The target was the flagellar protein FliT from Aquaspirillaceae, with the sequence: MSEGAFADWLAVLTLAQQAHEAVSQADWDTFLQLEDQYFSALAATQARPVNIASLDADRHEAFTQLVQQVIDLHQETALLAEGYRNQLADELALTSNQGRLLKLYK

The starting design was a 79-residue minibinder: MSRKLTDENREKFIEIIKKIAGDDEEMEKKALEALEKMNGMPAELLLNFFASMDLDDPEDRKEAYERLDNYLKKFIANQ

The predicted pose of the binder on its target:
Amino acid sequence: MSEGAFADWLAVLTLAQQAHEAVSQADWDTFLQLEDQYFSALAATQARPVNIASLDADRHEAFTQLVQQVIDLHQETALLAEGYRNQLADELALTSNQGRLLKLYK
Amino acid sequence: MSRKLTDENREKFIEIIKKIAGDDEEMEKKALEALEKMNGMPAELLLNFFASMDLDDPEDRKEAYERLDNYLKKFIANQ
């Protein structure tokens, strides 16, 4: 399964899984450290495309599921990261409003 | 985990979309509109996947069409 061209996509999957775990644990240092590695692995999949025509039916399906897994995982990770960013922004806005209100009622 | 799609990759993806859609103008329009809204990384993933296919082969083109359609449905539902 991980012979030749699949190796590049398997590396992308591994990094996507690590990024998802990092975001899920709010480990932003690890998440940011993974970003460069992720884009480097993705560039390798463009430089050496998998030749789907050379795959038997089982390997063709496995490759397609691998790619779909990476896409789904990236989308979930992006939603989690955006959610934390929005939560942080809301907390900063709430705190600022509370401070201004206290000043006014003094 | 998001970066802008380069102009070169954007043009490659547009060409692939046109090959996949063929005469289906509605599919082409939906896919191109989605491409404008995608973060660069999902677009690069799809581009690299479709580049693995032989879109001159009718079986590969049919599979690519079905997968692009399925992705567009999921992308729109998650917006």

The site was a largely helical surface of FliT. On binder helix 3, Met41, Leu45 and Phe49 covered a hydrophobic stretch that included target Trp9, Phe39, Leu42, Phe63, Val67 and Ile71. Binder Asn48 hydrogen-bonded to target Thr45, binder Ser52 lay against target Val50 and Ile52, and helix 4 reached target His60, Thr64 and Gln75. All structures and binding effects described here were computed, not measured. Each candidate carried mutations in the binder and was compared with the running best, initially the starting design.

In silico, Met1Val+Phe75Thr was predicted to lower affinity sharply. Binder Met1 had rested against target Phe31, Glu35 and Tyr38, whereas Phe75, on binder helix 4, had no consistent partner on the target. The candidate could not be placed reliably on FliT, so its contacts offered no explanation.

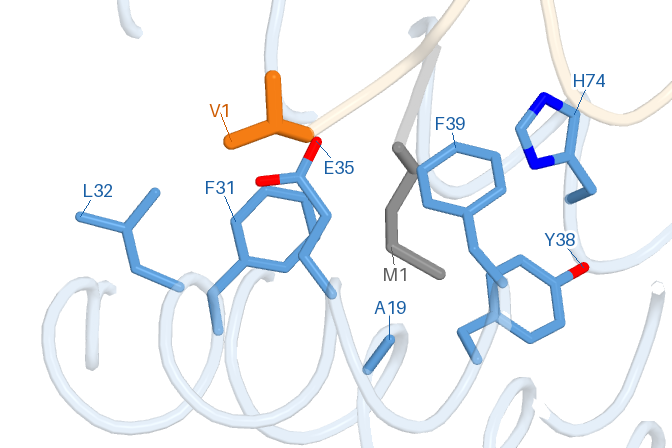
Met1Val is overlaid on the earlier pose near target Phe31, Glu35 and Tyr38, with the old side chain gray, the new one orange and target residues blue. These views use one predicted model apiece and draw its polar contacts as dashes; some don't hold up in repeat predictions, and the text doesn't count them.

When Ser52Glu+Phe75Ile was applied, modelled binding weakened greatly. No dependable binding geometry emerged. A charged glutamate may have been ill suited to the nonpolar target Val50 and Ile52, but its effect could not be separated from that of Phe75Ile.

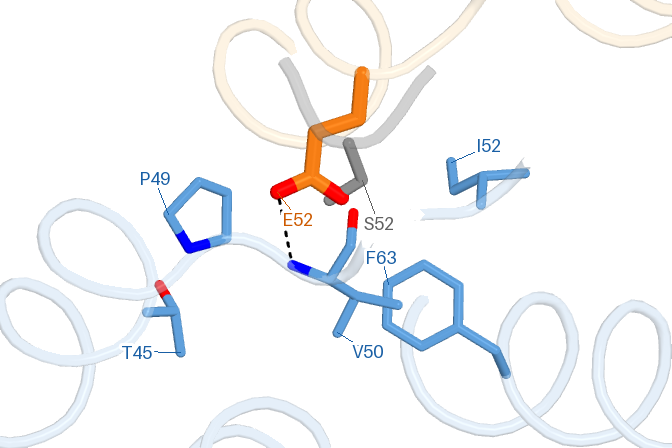
Ser52Glu is shown with target Val50, Ile52 and Phe63.

There was reason to expect that Arg3Trp+Asn48Leu made binding much weaker. Binder Arg3, in a loop, had leaned on target Phe39, and binder Asn48 had hydrogen-bonded to target Thr45 and the Leu42 backbone. A leucine side chain cannot form such bonds, although the complex was too uncertain to implicate either mutation.

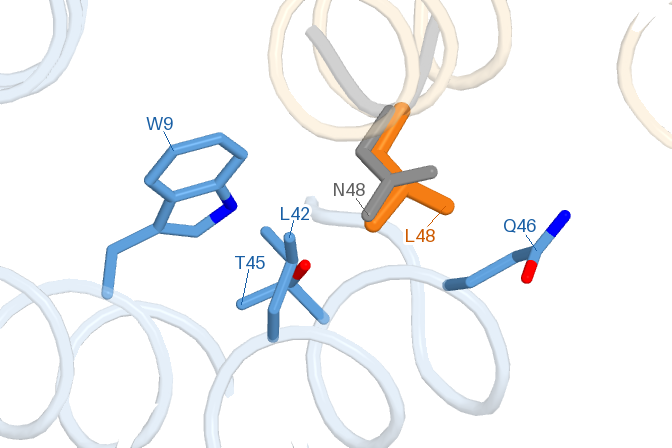
Asn48Leu is overlaid on the earlier pose among target Trp9, Leu42, Thr45 and Gln46.

With Pro42Phe+Asp60Leu, the binder was predicted to bind far more avidly, and this candidate became the running best. On helix 3, proline had reached only target His74, while phenylalanine also met target Ile71 and Gln75. On helix 4, leucine replaced an unengaged aspartate and settled against target Ile52 and Ala53. Both plausibly buried more nonpolar surface, outweighing the contacts binder Met1 lost with target Glu35 and Tyr38.

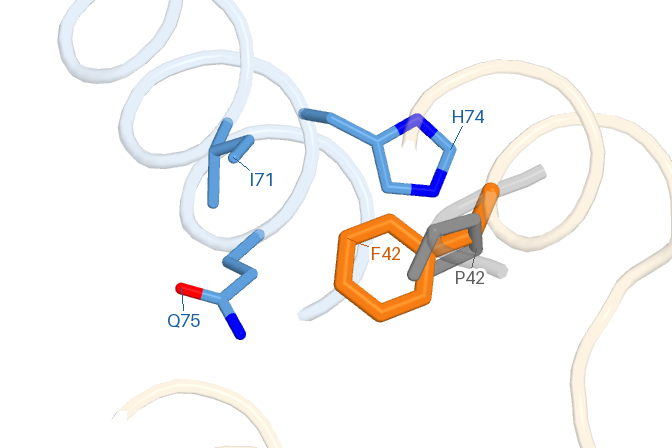
Pro42Phe is shown with target Ile71, His74 and Gln75.

In silico, Met53Phe raised predicted affinity substantially and was carried forward. This loop residue, just after binder helix 3, contacted target Ile52 both before and after, while binder Tyr71 gained contact with target Gln68. The rigid ring may have fitted more snugly than flexible methionine, but the contacts alone did not explain so large a gain.

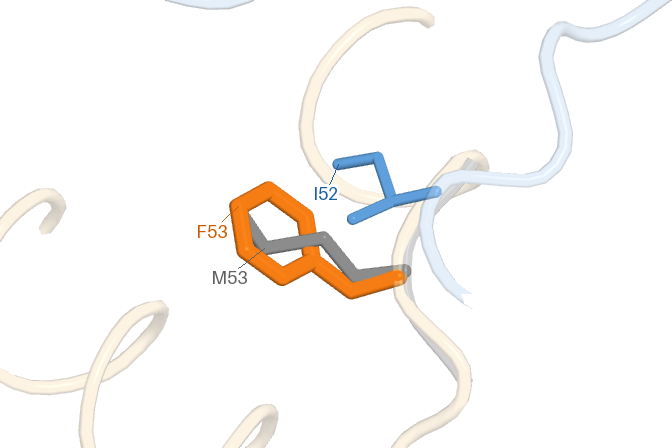
Met53Phe is shown beside target Ile52.

When Asn48Met+Ser52Phe was applied, binding was expected to weaken severely. In the running best, binder Asn48 hydrogen-bonded to target Leu42, Thr45 and Gln46, and binder Ser52 to the backbone of target Val50. Both polar side chains gave way to larger nonpolar ones, which probably disrupted these bonds, though no reliable complex was obtained.

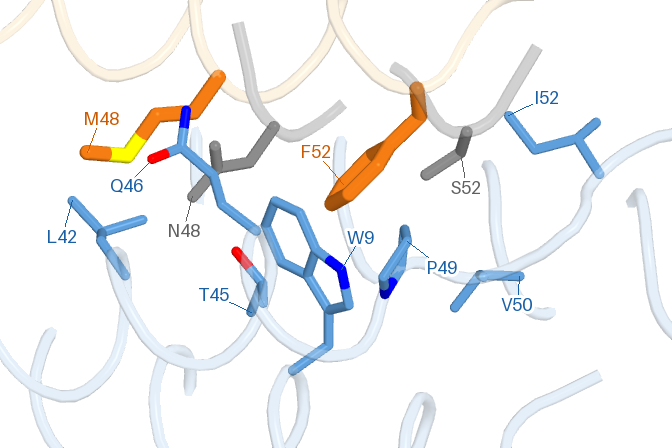
Asn48Met+Ser52Phe is shown with target Trp9, Thr45, Gln46, Val50 and Ile52.

There was reason to expect that Ser52Ile alone made binding much weaker. Isoleucine contacted target Pro49, Ile52 and Phe63, but lost the hydrogen bond to target Val50 and a backbone-to-backbone bond with target Ile52. Binder Leu60 also came away from target Ile52 and Ala53. This suggested that serine's small size and hydroxyl suited the exposed target backbone.

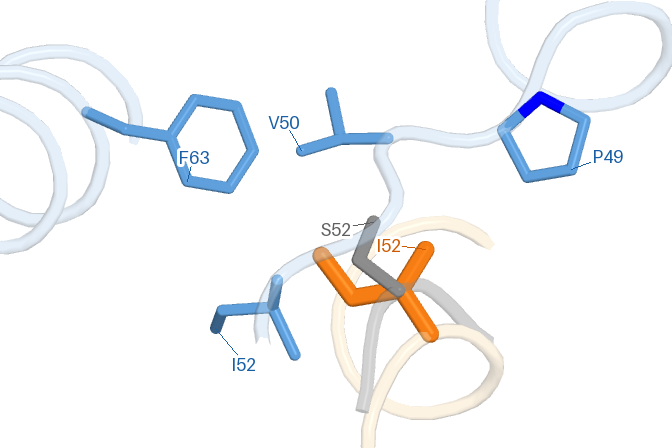
Ser52Ile is shown with target Pro49, Val50, Ile52 and Phe63.

With Ser52Ala+Leu60Glu, the binder was predicted to bind far less avidly. Alanine only grazed target Val50, Asn51 and Ile52, without serine's hydrogen bonds. Glutamate stayed against target Ala53 but lost target Ile52. The missing hydroxyl, the charge beside a hydrophobic patch, or both could have been responsible.

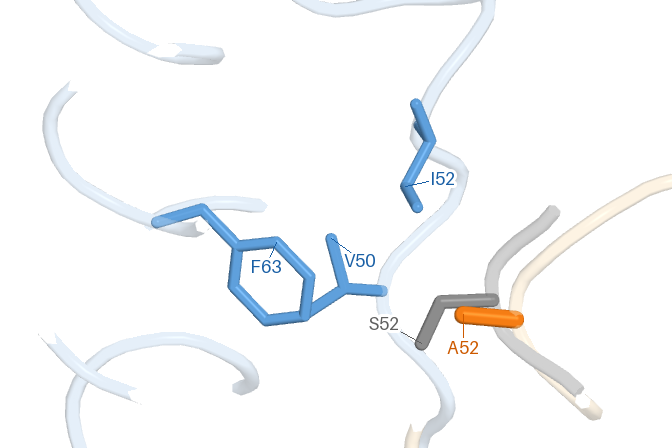
Ser52Ala is shown with target Val50, Ile52 and Phe63.

In silico, Asn48Asp lowered predicted affinity. Aspartate still lay against target Trp9 and Gln46 and bonded to target Thr45, but the hydrogen bonds to target Gln46 and the Leu42 backbone disappeared. Because the two side chains are similar in shape, the likely cause was the exchange of a hydrogen-bond donor for a negative charge.

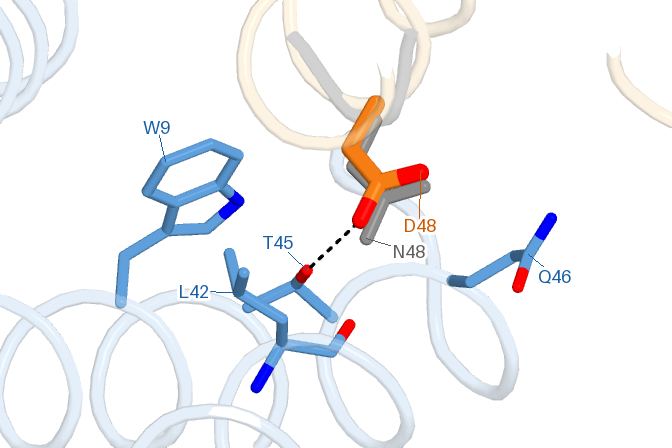
Asn48Asp is shown among target Trp9, Leu42, Thr45 and Gln46.

When Glu44Met+Arg67Tyr was applied, modelled binding persisted essentially unchanged, and the pair was not kept. Methionine, on helix 3, extended from target Leu42 to Phe39 and Ala43. Tyrosine, on helix 4, preserved arginine's hydrogen bond to target Thr64 and also reached target Gln68. The broader contact brought no evident benefit.

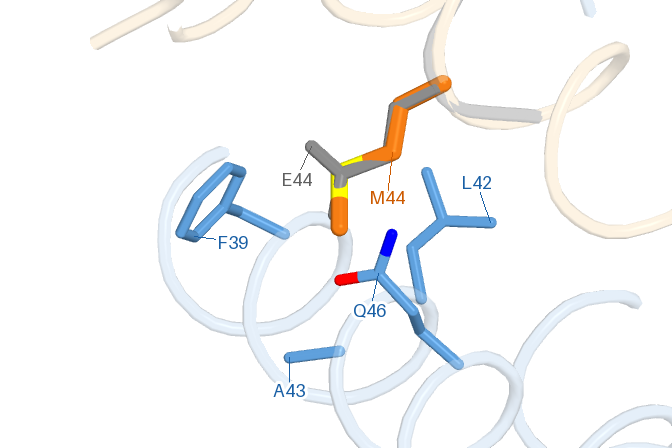
Glu44Met is shown with target Phe39, Leu42, Ala43 and Gln46.

There was reason to expect that Lys74Leu made binding neither stronger nor weaker, and lysine was retained. From helix 4, it had only brushed target Asp72 and Gln75, and leucine likewise skimmed target Gln75, consistent with a peripheral position.

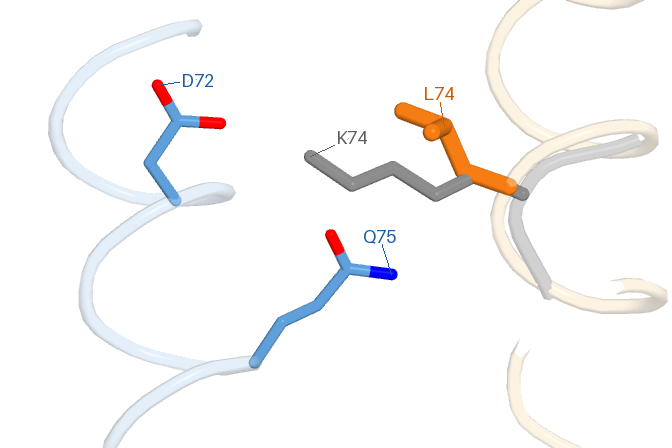
Lys74Leu is shown near target Asp72 and Gln75.

With Phe49Val, the binder was expected to bind less avidly. The ring on helix 3 had spanned target Trp9, Phe63, Thr64 and Val67, of which valine reached only Trp9 and Val67. Binder Tyr71 also lost its hold on target Gln68. The shorter side chain may have left this hydrophobic surface underfilled.

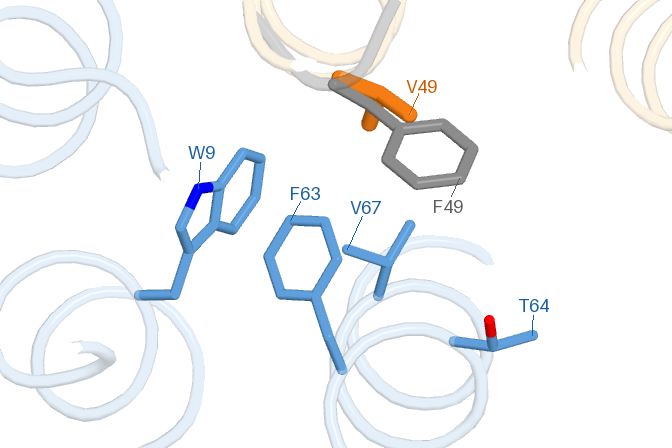
Phe49Val is shown with target Trp9, Phe63, Thr64 and Val67.

In silico, Leu46Ile+Phe49Glu did not appreciably alter predicted affinity and was not adopted. Isoleucine loosened the contact of helix 3 with target Ile71, and glutamate retained only target Val67. Binder Met1 gained contacts with target Phe31, Leu34 and Glu35, but others were lost elsewhere. The contacts did not explain this tolerance, which cautioned against treating binder Phe49 as indispensable.

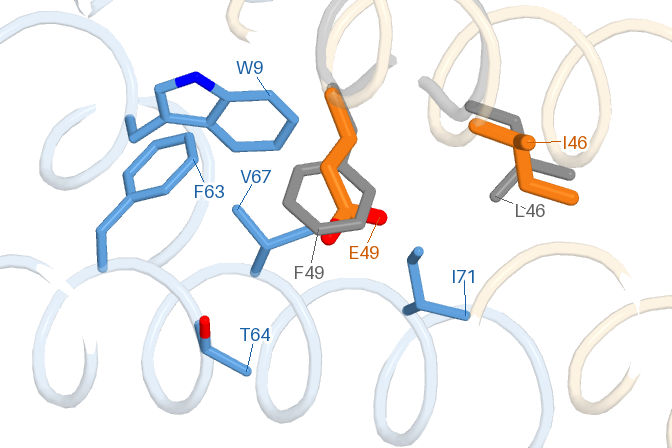
Leu46Ile+Phe49Glu is shown with target Trp9, Phe63, Val67 and Ile71.

When Leu47Ser+Ser52Tyr was applied, computed binding weakened greatly. Tyrosine spread to target Ala5, Trp9 and Pro49 and hydrogen-bonded to target Trp9 and the Thr45 backbone, yet lost the bond to target Val50. Binder position 47 gave up a marginal contact with target Gln46. The bulky ring may have fitted poorly despite its added contacts, or removing leucine may have destabilized helix 3.

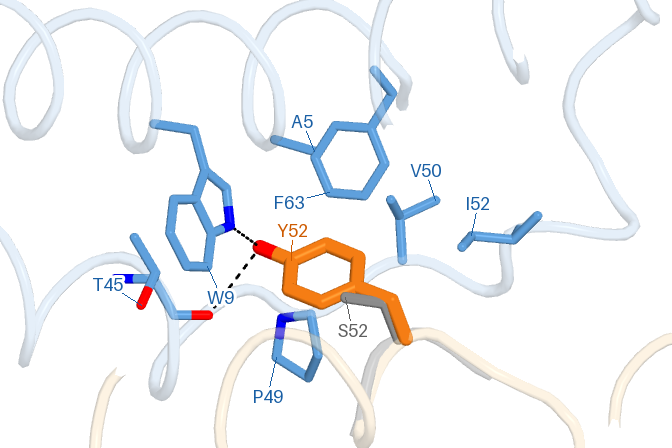
Ser52Tyr is shown with target Ala5, Trp9, Thr45, Pro49 and Val50.

There was reason to expect that Met41Ser left binding about as strong as before, and methionine stayed. Serine, on helix 3, lost target Tyr38, kept target Phe39 and hydrogen-bonded to target His74. That bond, with a new one between binder Lys12 and target Gln46, may have offset the reduced packing.

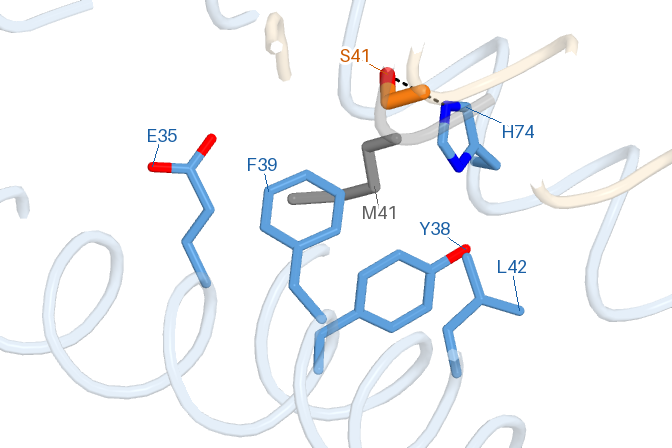
Met41Ser is shown with target Tyr38, Phe39 and His74.

With Asn9Asp+Leu46Pro, the binder was predicted to bind far less avidly. Aspartate maintained the hydrogen bond from helix 1 to target Gln46, whereas proline lost leucine's contact with target Ile71. Proline lacks the backbone NH that helical hydrogen bonding requires, so distortion of helix 3 was plausible, though the mutation was not tested alone.

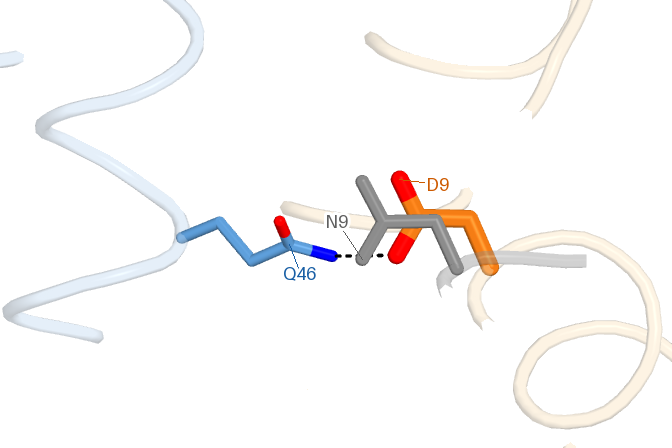
Asn9Asp is shown beside target Gln46.

In silico, Phe49Met+Arg67Asp lowered predicted affinity sharply. Methionine kept target Trp9 and Val67 but not Phe63 or Thr64, and the short aspartate lost arginine's hydrogen bond and packing with target Thr64. Binder Leu45 also parted from target Ile71. Loosening helices 3 and 4 at the same patch may have compounded the cost.

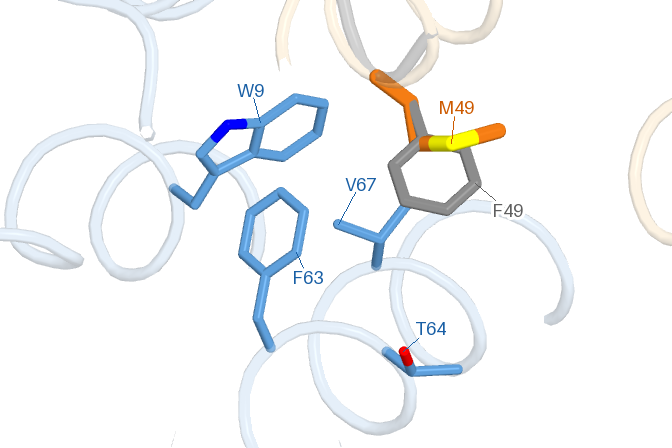
Phe49Met is shown with target Trp9, Phe63, Thr64 and Val67.

When Glu44Gln+Tyr71Thr was applied, modelled binding strengthened, and the candidate became the running best. Glutamine stayed against target Leu42 and added a hydrogen bond to target Gln46, which binder Asn48 relinquished. Threonine, on helix 4, lost tyrosine's bond to target Gln68 and only skirted target Ile71 and Gln75. Binder Met41, Phe49 and Asn78 gained contacts with target Glu35, Ile71 and Leu79, respectively. The neutral amide, the smaller threonine, or both may have let the helices settle more favorably.

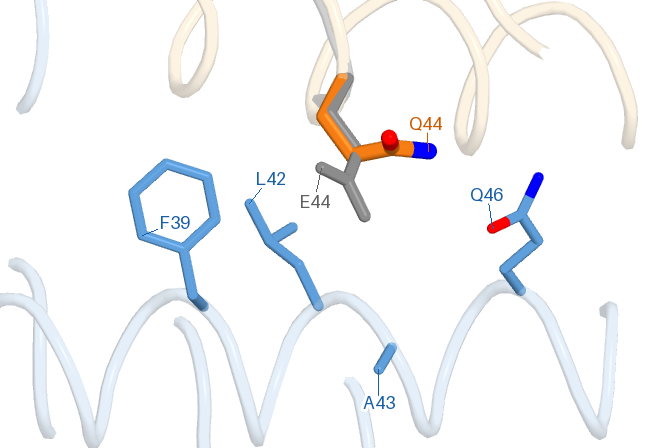
Glu44Gln is shown with target Phe39, Leu42, Ala43 and Gln46.

The best design overall carried Pro42Phe+Glu44Gln+Met53Phe+Asp60Leu+Tyr71Thr, had a confidently modelled interface, and was predicted to bind far better than the start: MSRKLTDENREKFIEIIKKIAGDDEEMEKKALEALEKMNGMFAQLLLNFFASFDLDDPELRKEAYERLDNTLKKFIANQ

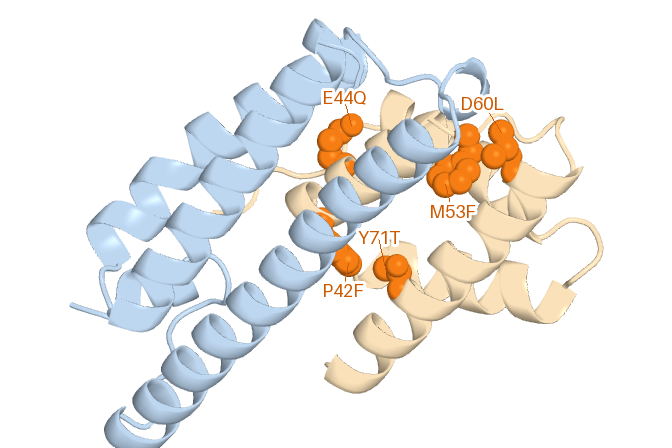
The final complex is shown with the target pale blue, the binder pale orange and the side chains that differ from the start as orange spheres.

Taken together, the predictions favored a hydrophobic binder face with precisely placed polar anchors. Binder Leu45, Leu46 and Phe49 covered the surface around target Trp9, Val67 and Ile71. The large gains came from extending this face, with binder Phe53 against target Ile52 and with the pairing of binder Phe42, near target His74, and binder Leu60, near target Ile52. The preferred anchors were a neutral amide at binder position 48 and a small hydroxyl-bearing serine at 52, each bonded to target backbone. Binder Gln44 and Thr71 were favored as a pair, while binder positions 41 and 74 tolerated the substitutions tried.

The predictions disfavored every candidate that replaced binder Asn48 or Ser52, even when contacts were added, although only Asn48Asp and Ser52Ile were tested alone. They also argued against valine at binder position 49. On the weaker evidence of paired mutations, they discouraged proline at binder position 46, acidic residues at 60 and 67, and replacement of binder Phe75.